Side-chain swaps in a minibinder against a CASTOR ACT domain-containing protein

The target is a CASTOR ACT domain-containing protein from Bacilli.

Target sequence: MKLQIDKTNYTIAKFPPNFPMPASLQGESQFTSITYTPEECSIVAPTNIINAAQAEAAEPDWFLLKIEGILDFSLTGILNKITTPLAEKEISIFAISTYNTDYILMKQSDLALATETLVTAGYEIS

Starting binder sequence: DNDPPASLVRRLKILLVAIADILAENKNPKVQEKMFKGYMAVLKIAYRVQKKISPKEAEKLYKEYGKLGEEAYEKAKRNN

Predicted complex (target, then binder):
């Protein structure tokens, strides 16, 4: 199974639940995620396009791993298999699932430990 | 795939380049320091694996990727 490193500096930020959809995320070619719940609007985006000043809380300096390919919905436990060795090393993760695949954000300060852990577990990282 | 130690060294080299690229653009001194320490730990692993294959190539790898990491860290510090 192949994992792809996205080298972009990502920020994870929390906004009020009625926060309007930012125009800066429309048409963005890099990964973006916006999730509305009754309690919050949660945004993951490149640090250079996210308005942290309007956020209730923001955490910069994440990197992104993408599980390459399109995952069949019948496949189970794939995310758990990837994240279990990371959890054993006490590496914090922020996971996002889409229709096609899963994305895992981790702190850039953990990049070396995280990627070495996954390569040792048999994953290919490009 | 057919040569696990050589395949592992190749993958570790790819990771070292990725870490250096991300480190070089980081603007937080505490993050920069932790990333560089992690980089050097991965480099030492790559060196030890390569040394079992070819001690001469291991020394070349350590010099080349050591320089890469130091240059990335110096570039990162200029962001501070």
């Amino acid at each position: 199974m192949k994992l792809q490193i996205d080298k972009t500096n990502y920020t994870i930020a929390k906004f009020p639940p009625n926060f309007p959809m930012p125009a800066s995320l429309q048409g963005e070619s890099q990964f973006t995620s916006i999730t509305y719940t009754p309690e919050e609007c949660s945004i993951v985006a490149p640090t250079n396009i996210i308005n942290a000043a309007q956020a209730e809380a923001a955490e910069p300096d994440w990197f992104l791993l993408k599980i390459e390919g399109i995952l069949d919905f019948s496949l189970t436990g794939i995310l758990n298999k990837i994240t279990t060795p990371l959890a054993e090393k006490e590496i914090s993760i922020f996971a996002i699932s889409t229709y096609n695949t899963d994305y895992i954000l981790m702190k850039q300060s953990d990049l070396a430990l995280a990627t070495e852990t996954l390569v040792t577990a048999g994953y290919e990282i490009s | 795939d057919n040569d696990p130690p050589a395949s592992l060294v190749r993958r570790l080299k790819i990771l070292l380049v990725a870490i250096a690229d991300i480190l070089a653009e980081n603007k937080n001194p505490k993050v920069q320091e932790k990333m560089f320490k992690g980089y050097m730990a991965v480099l030492k692993i790559a060196y030890r694996v390569q040394k079992k294959i070819s001690p001469k190539e291991a020394e070349k790898l350590y010099k080349e990727y050591g320089k890469l990491g130091e240059e990335a860290y110096e570039k990162a510090k200029r962001n501070n």

All structures and binding effects here are model predictions, so experiments might show something different.

What happens when the starting binder takes Arg11Gln/Ile19Thr/Asn26Ser, in its first helix and the following loop? The combination is predicted to be harmful, and the start remains the incumbent, the best design so far. Originally, Arg11 grazes target Val119, Ile19 rests against target Leu111 and Ala112, and Asn26 hydrogen-bonds to target Asp61 and Gln108. The variant cannot be placed reliably on the target. Smaller side chains may weaken both packing and hydrogen bonding, but no single swap can be blamed.

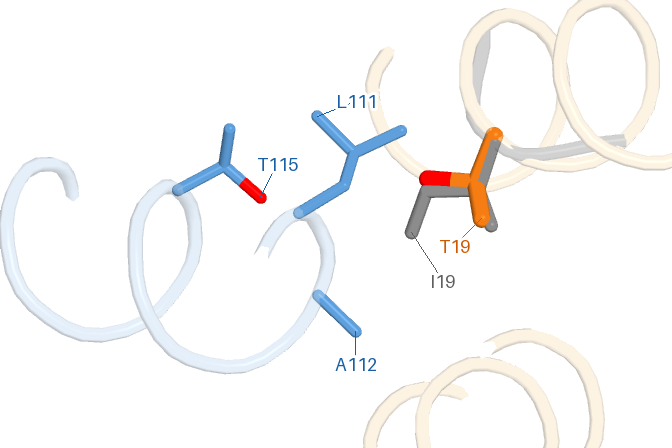
Ile19Thr, with the variant laid onto the earlier pose, shows the old side chain in gray, the new in orange and target Leu111, Ala112 and Thr115 in blue. In every panel, a dashed line is a polar contact in that particular model; the text goes by what most predictions agree on, which may be fewer bonds.

What does Asp1Ser do at the binder's N-terminus? It is expected to help greatly, and the variant becomes the incumbent. Aspartate has no lasting contact, while serine just reaches target Thr120. Shedding a negative charge may suit a surface bearing target Glu116 and Glu124, but so light a contact does not explain the size of the gain.

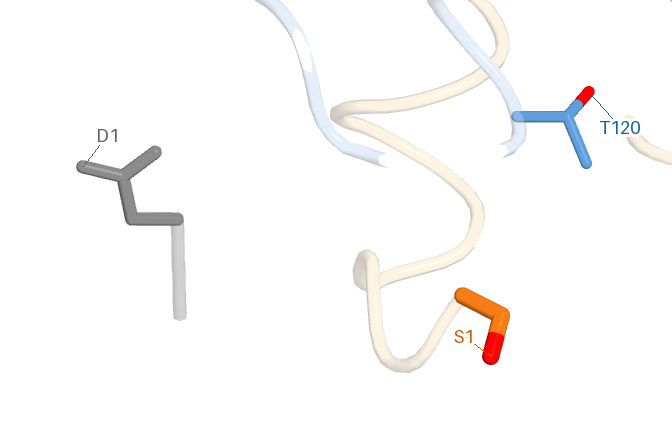
Asp1Ser is shown near target Thr120, with the old binder laid onto the new pose.

How does Asn26Leu fare in the loop after the binder's first helix? This swap is predicted to be very harmful and is dropped. Leucine is similar to asparagine in size but lacks the amide that hydrogen-bonds to target Asp61 and Gln108, and no dependable bound arrangement emerges. Those bonds probably help anchor the loop.

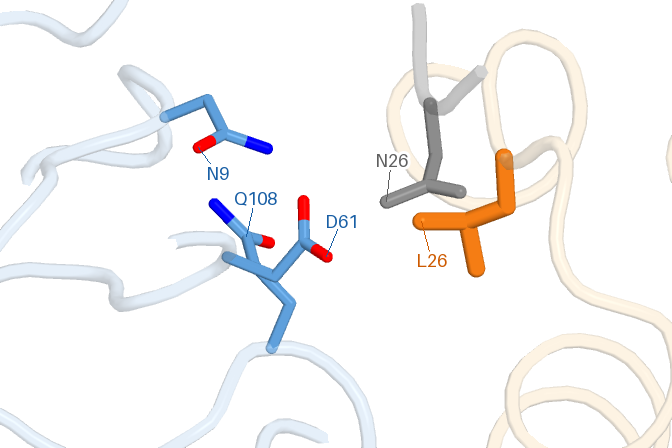
Asn26Leu is shown with target Asn9, Asp61 and Gln108.

What follows from Ile19Phe in the binder's first helix? It is expected to hurt badly, so isoleucine stays. Phenylalanine still meets target Leu111 and Ala112 and also reaches Thr115, but binder Val42 loses its contact with target Glu116. The bulky ring may prop the neighboring helix away from the target.

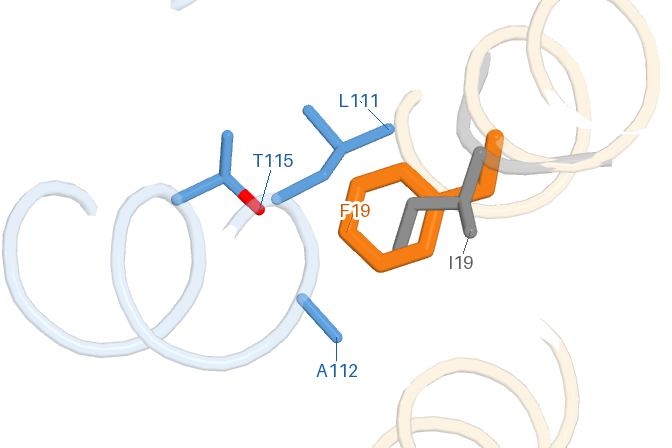
Ile19Phe appears beside target Leu111, Ala112 and Thr115.

How does the binder respond to Ile45His in its second helix? The swap is predicted to be very helpful and joins Ser1 in the incumbent. Isoleucine merely lies against target Glu116, whereas histidine forms a hydrogen bond with it. A carboxylate is likely better served by a hydrogen-bond donor than by a hydrocarbon neighbor.

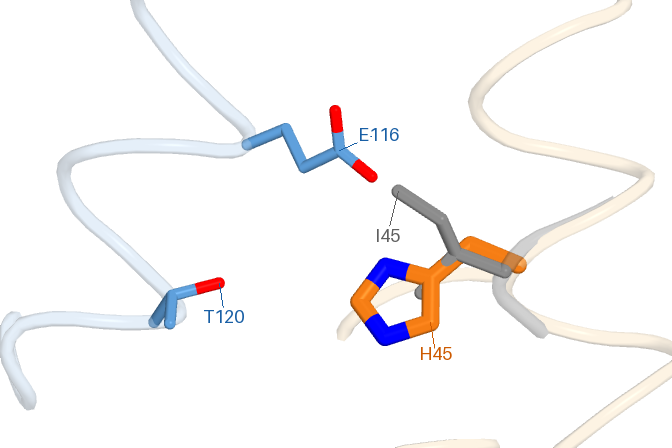
Ile45His is drawn with target Glu116 and Thr120.

What is the effect of Ser7Glu, early in the binder's first helix? It is predicted to be harmless but brings no gain, and the incumbent stands. Neither side chain keeps in touch with the target, which probably explains why the added length and charge matter so little.

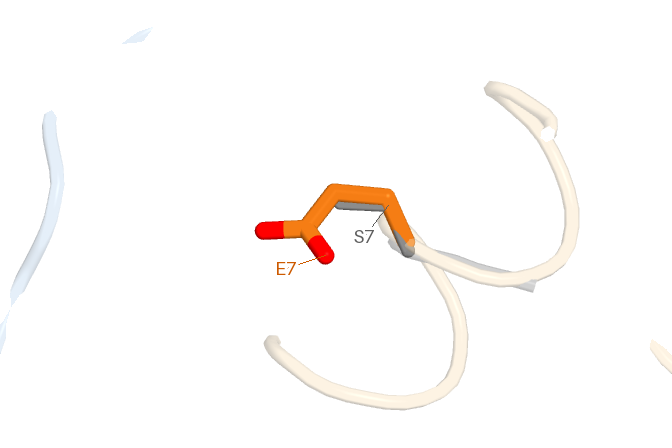
Ser7Glu is shown with no target residue close enough to draw.

What about Ile14Lys, farther along that helix? The expected effect is neutral, and the swap is not kept in this round. Both residues only brush target Ile125, suggesting that the isoleucine has little hydrophobic contact to lose.

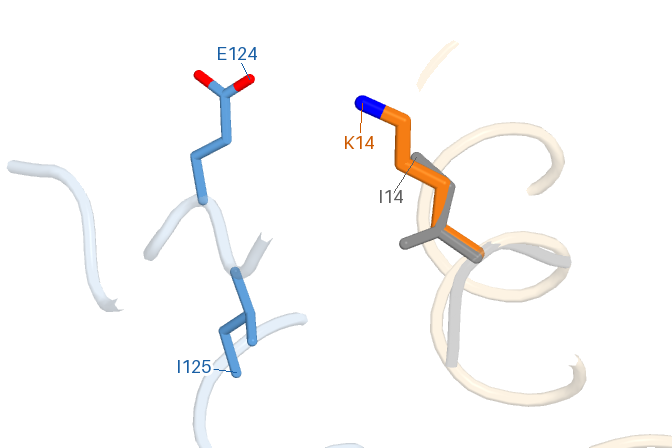
Ile14Lys appears near target Glu124 and Ile125.

How does Leu8Phe play out in the binder's first helix? It is expected to hurt and is set aside. The ring settles against target Val119, which leucine only skims. Binder Val31 and His45 gain packing with target Ser109 and Glu116, respectively, but Val31 leaves target Asp61 and binder Val42 leaves target Ala112. Making room for the ring may cost more across the interface than it earns locally.

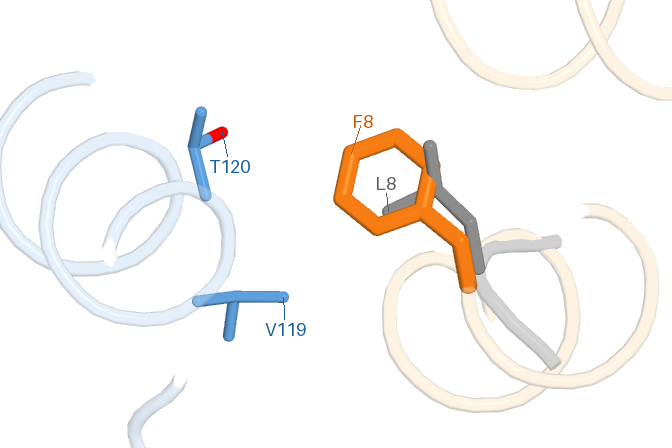
Leu8Phe is shown with target Val119 and Thr120.

What comes of Asp21Glu, late in the binder's first helix? This swap is predicted to be harmless, with no advantage over the incumbent, so Asp21 stays. Either acid lies against target Lys7 and forms a salt bridge with it. The flexible lysine can presumably accommodate both lengths.

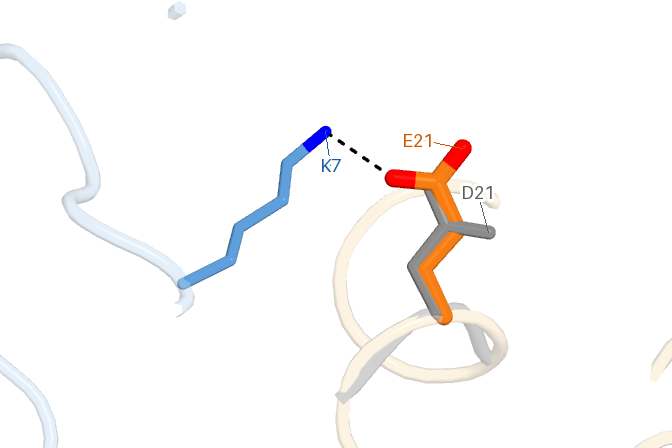
Asp21Glu is drawn beside target Lys7.

How does Val42Trp fare in the binder's second helix? It is predicted to be strongly harmful and is not carried forward. Valine fits against target Ala112 and Glu116, while tryptophan keeps only Glu116, and binder His45 loses its hydrogen bond to that glutamate. Binder Val31 gains contact with target Ser109, and binder Lys34 a salt bridge with target Asp110, but these apparently cannot offset crowding by the large indole.

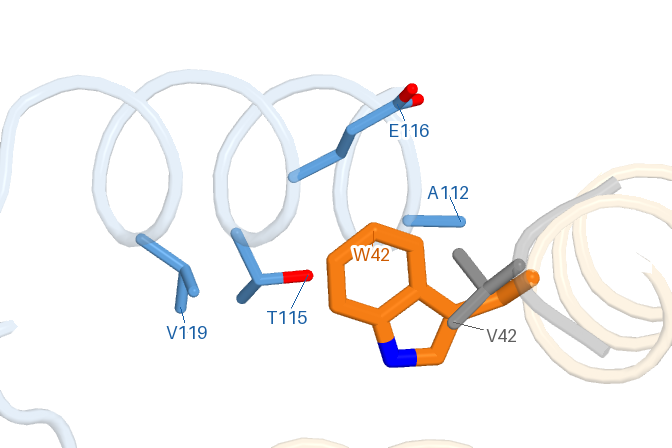
Val42Trp appears with target Ala112, Thr115, Glu116 and Val119.

What does Ile22Val do near the end of the binder's first helix? It is expected to make little difference, and the incumbent keeps isoleucine. Valine preserves the contacts with target Lys7, Gln108 and Leu111, while binder Val31 picks up target Ser109. Isoleucine's extra carbon seems dispensable here.

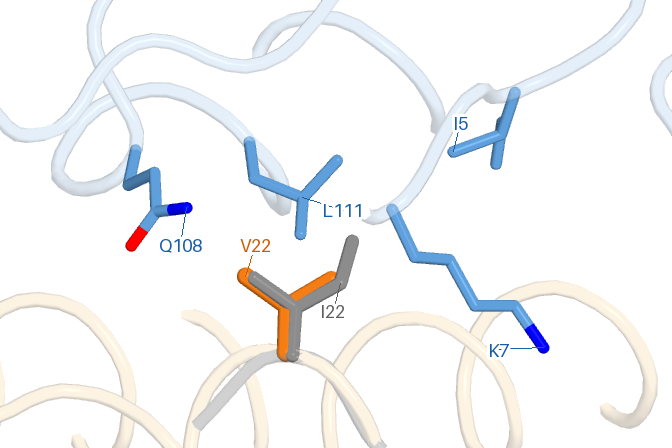
Ile22Val is shown among target Ile5, Lys7, Gln108 and Leu111.

What happens with Met35Thr in the binder's second helix? The swap is expected to hurt, so methionine remains. Packing against target Gln108 gives way to a hydrogen bond with that residue's backbone. Binder Ala18 also gains contact with target Ile5, and binder Lys34 forms a salt bridge with target Asp110. Methionine's long nonpolar side chain may be worth more than these additions, since polar groups must give up water to pair.

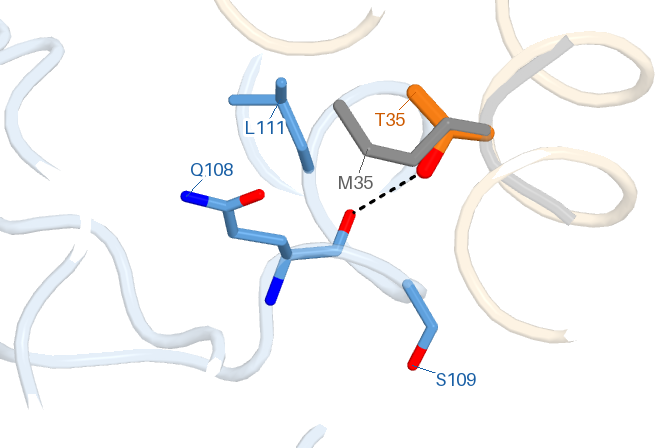
Met35Thr is drawn with target Gln108, Ser109 and Leu111.

How does the same helix take Gly38Leu? The change is predicted to be very harmful and is discarded. Glycine lightly touches target Ala112, and with leucine the binder finds no convincing position on the target. Glycine probably lets the binder and target helices approach too closely for a bulky side chain to fit.

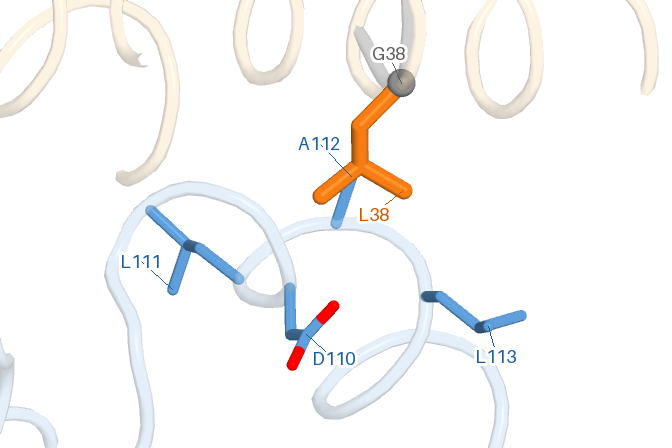
Gly38Leu, with the variant laid onto the earlier pose, is shown with target Asp110, Leu111, Ala112 and Leu113.

What is the result of Ile19Leu in the binder's first helix? It is expected to hurt severely, leaving the incumbent in place. Leucine retains the contacts with target Leu111 and Ala112, and binder His45 gains packing against target Glu116, but binder Leu15 loses both Val119 and Ile125 on the target. Taken with the phenylalanine round, this suggests that position 19 depends on isoleucine's particular shape as well as its hydrophobicity.

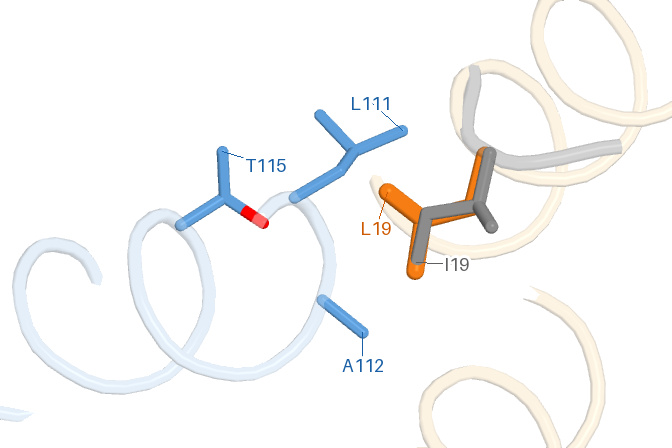
Ile19Leu appears beside target Leu111, Ala112 and Thr115.

How does Arg11Lys/Asp21Tyr/Lys34Glu fare across the binder's first and second helices? The set is predicted to be very harmful, and none of it is kept. The positions still touch target Val119, Lys7 and Ser109, respectively, but tyrosine cannot maintain the salt bridge to Lys7. The binder also shifts, and its His45 no longer hydrogen-bonds to target Glu116. These polar losses are plausible causes, though the round does not separate the swaps.

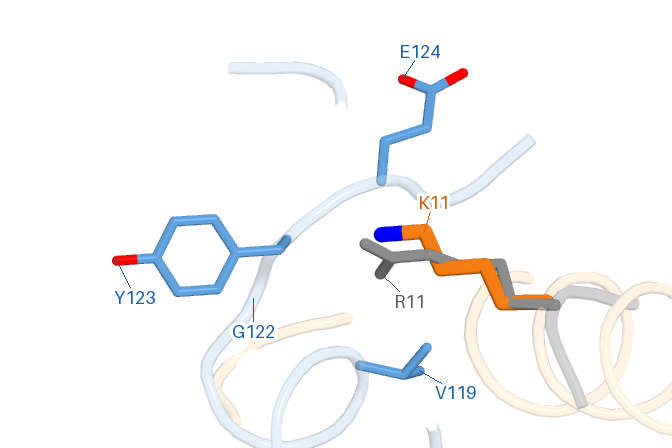
Arg11Lys is drawn with target Val119, Gly122, Tyr123 and Glu124.

What comes of Asp3Leu/Ile14Lys/Ala18Ile, in the binder's opening loop and first helix? Together they are predicted to be helpful, and all enter the incumbent. Position 3 still only grazes target Val119. Position 14 trades a faint touch on target Ile125 for packing against Ser126, and Ile18 sits against target Ile5, where alanine scarcely reached Ile5 and Lys7. Binder Ser1 gains a backbone-to-backbone hydrogen bond with target Thr120, while binder Arg11 and Val31 add contacts with target Glu124 and Ser109, respectively. Fuller coverage of the target's strands may explain the gain. Ile14Lys alone is neutral and the others are untested singly, so the credit belongs to the set.

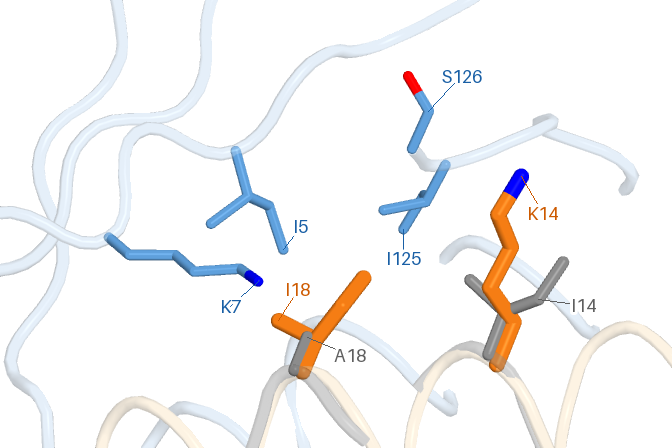
Ala18Ile and Ile14Lys are shown with target Ile5, Lys7, Ile125 and Ser126.

The best design overall carries Asp1Ser/Asp3Leu/Ile14Lys/Ala18Ile/Ile45His. Together these swaps are expected to help greatly relative to the start, and the interface is modelled with confidence.

Final binder sequence: SNLPPASLVRRLKKLLVIIADILAENKNPKVQEKMFKGYMAVLKHAYRVQKKISPKEAEKLYKEYGKLGEEAYEKAKRNN

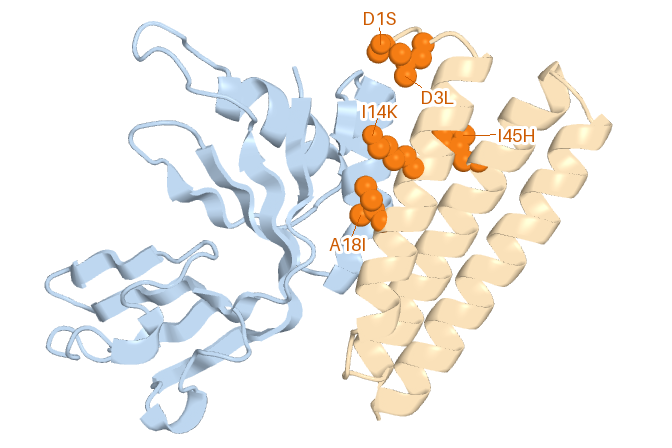
The whole final complex is shown with the target in pale blue, the binder in pale orange and the side chains that differ from the start as orange spheres.

For this target, the predictions favor a closely fitted, largely nonpolar face against the helix that includes target Gln108 through Thr120. On the binder, that means Leu15 against target Thr115 and Val119, isoleucine at 19, methionine at 35, glycine at 38 and a compact valine at 42, with either isoleucine or valine at 22. Toward the target's strands, they favor binder Ile18 and Lys14, as a set with Leu3 in the opening loop.

Around this face, the predictions favor matched polar partners: binder His45 for target Glu116, binder Asn26 for target Asp61 and Gln108, and either acid at binder position 21 for target Lys7. Serine is preferred to aspartate at the binder's N-terminus. They disfavor bulky replacements at binder positions 8, 19, 38 and 42, leucine at 19 or 26, and threonine at 35, even where such a swap adds a contact of its own.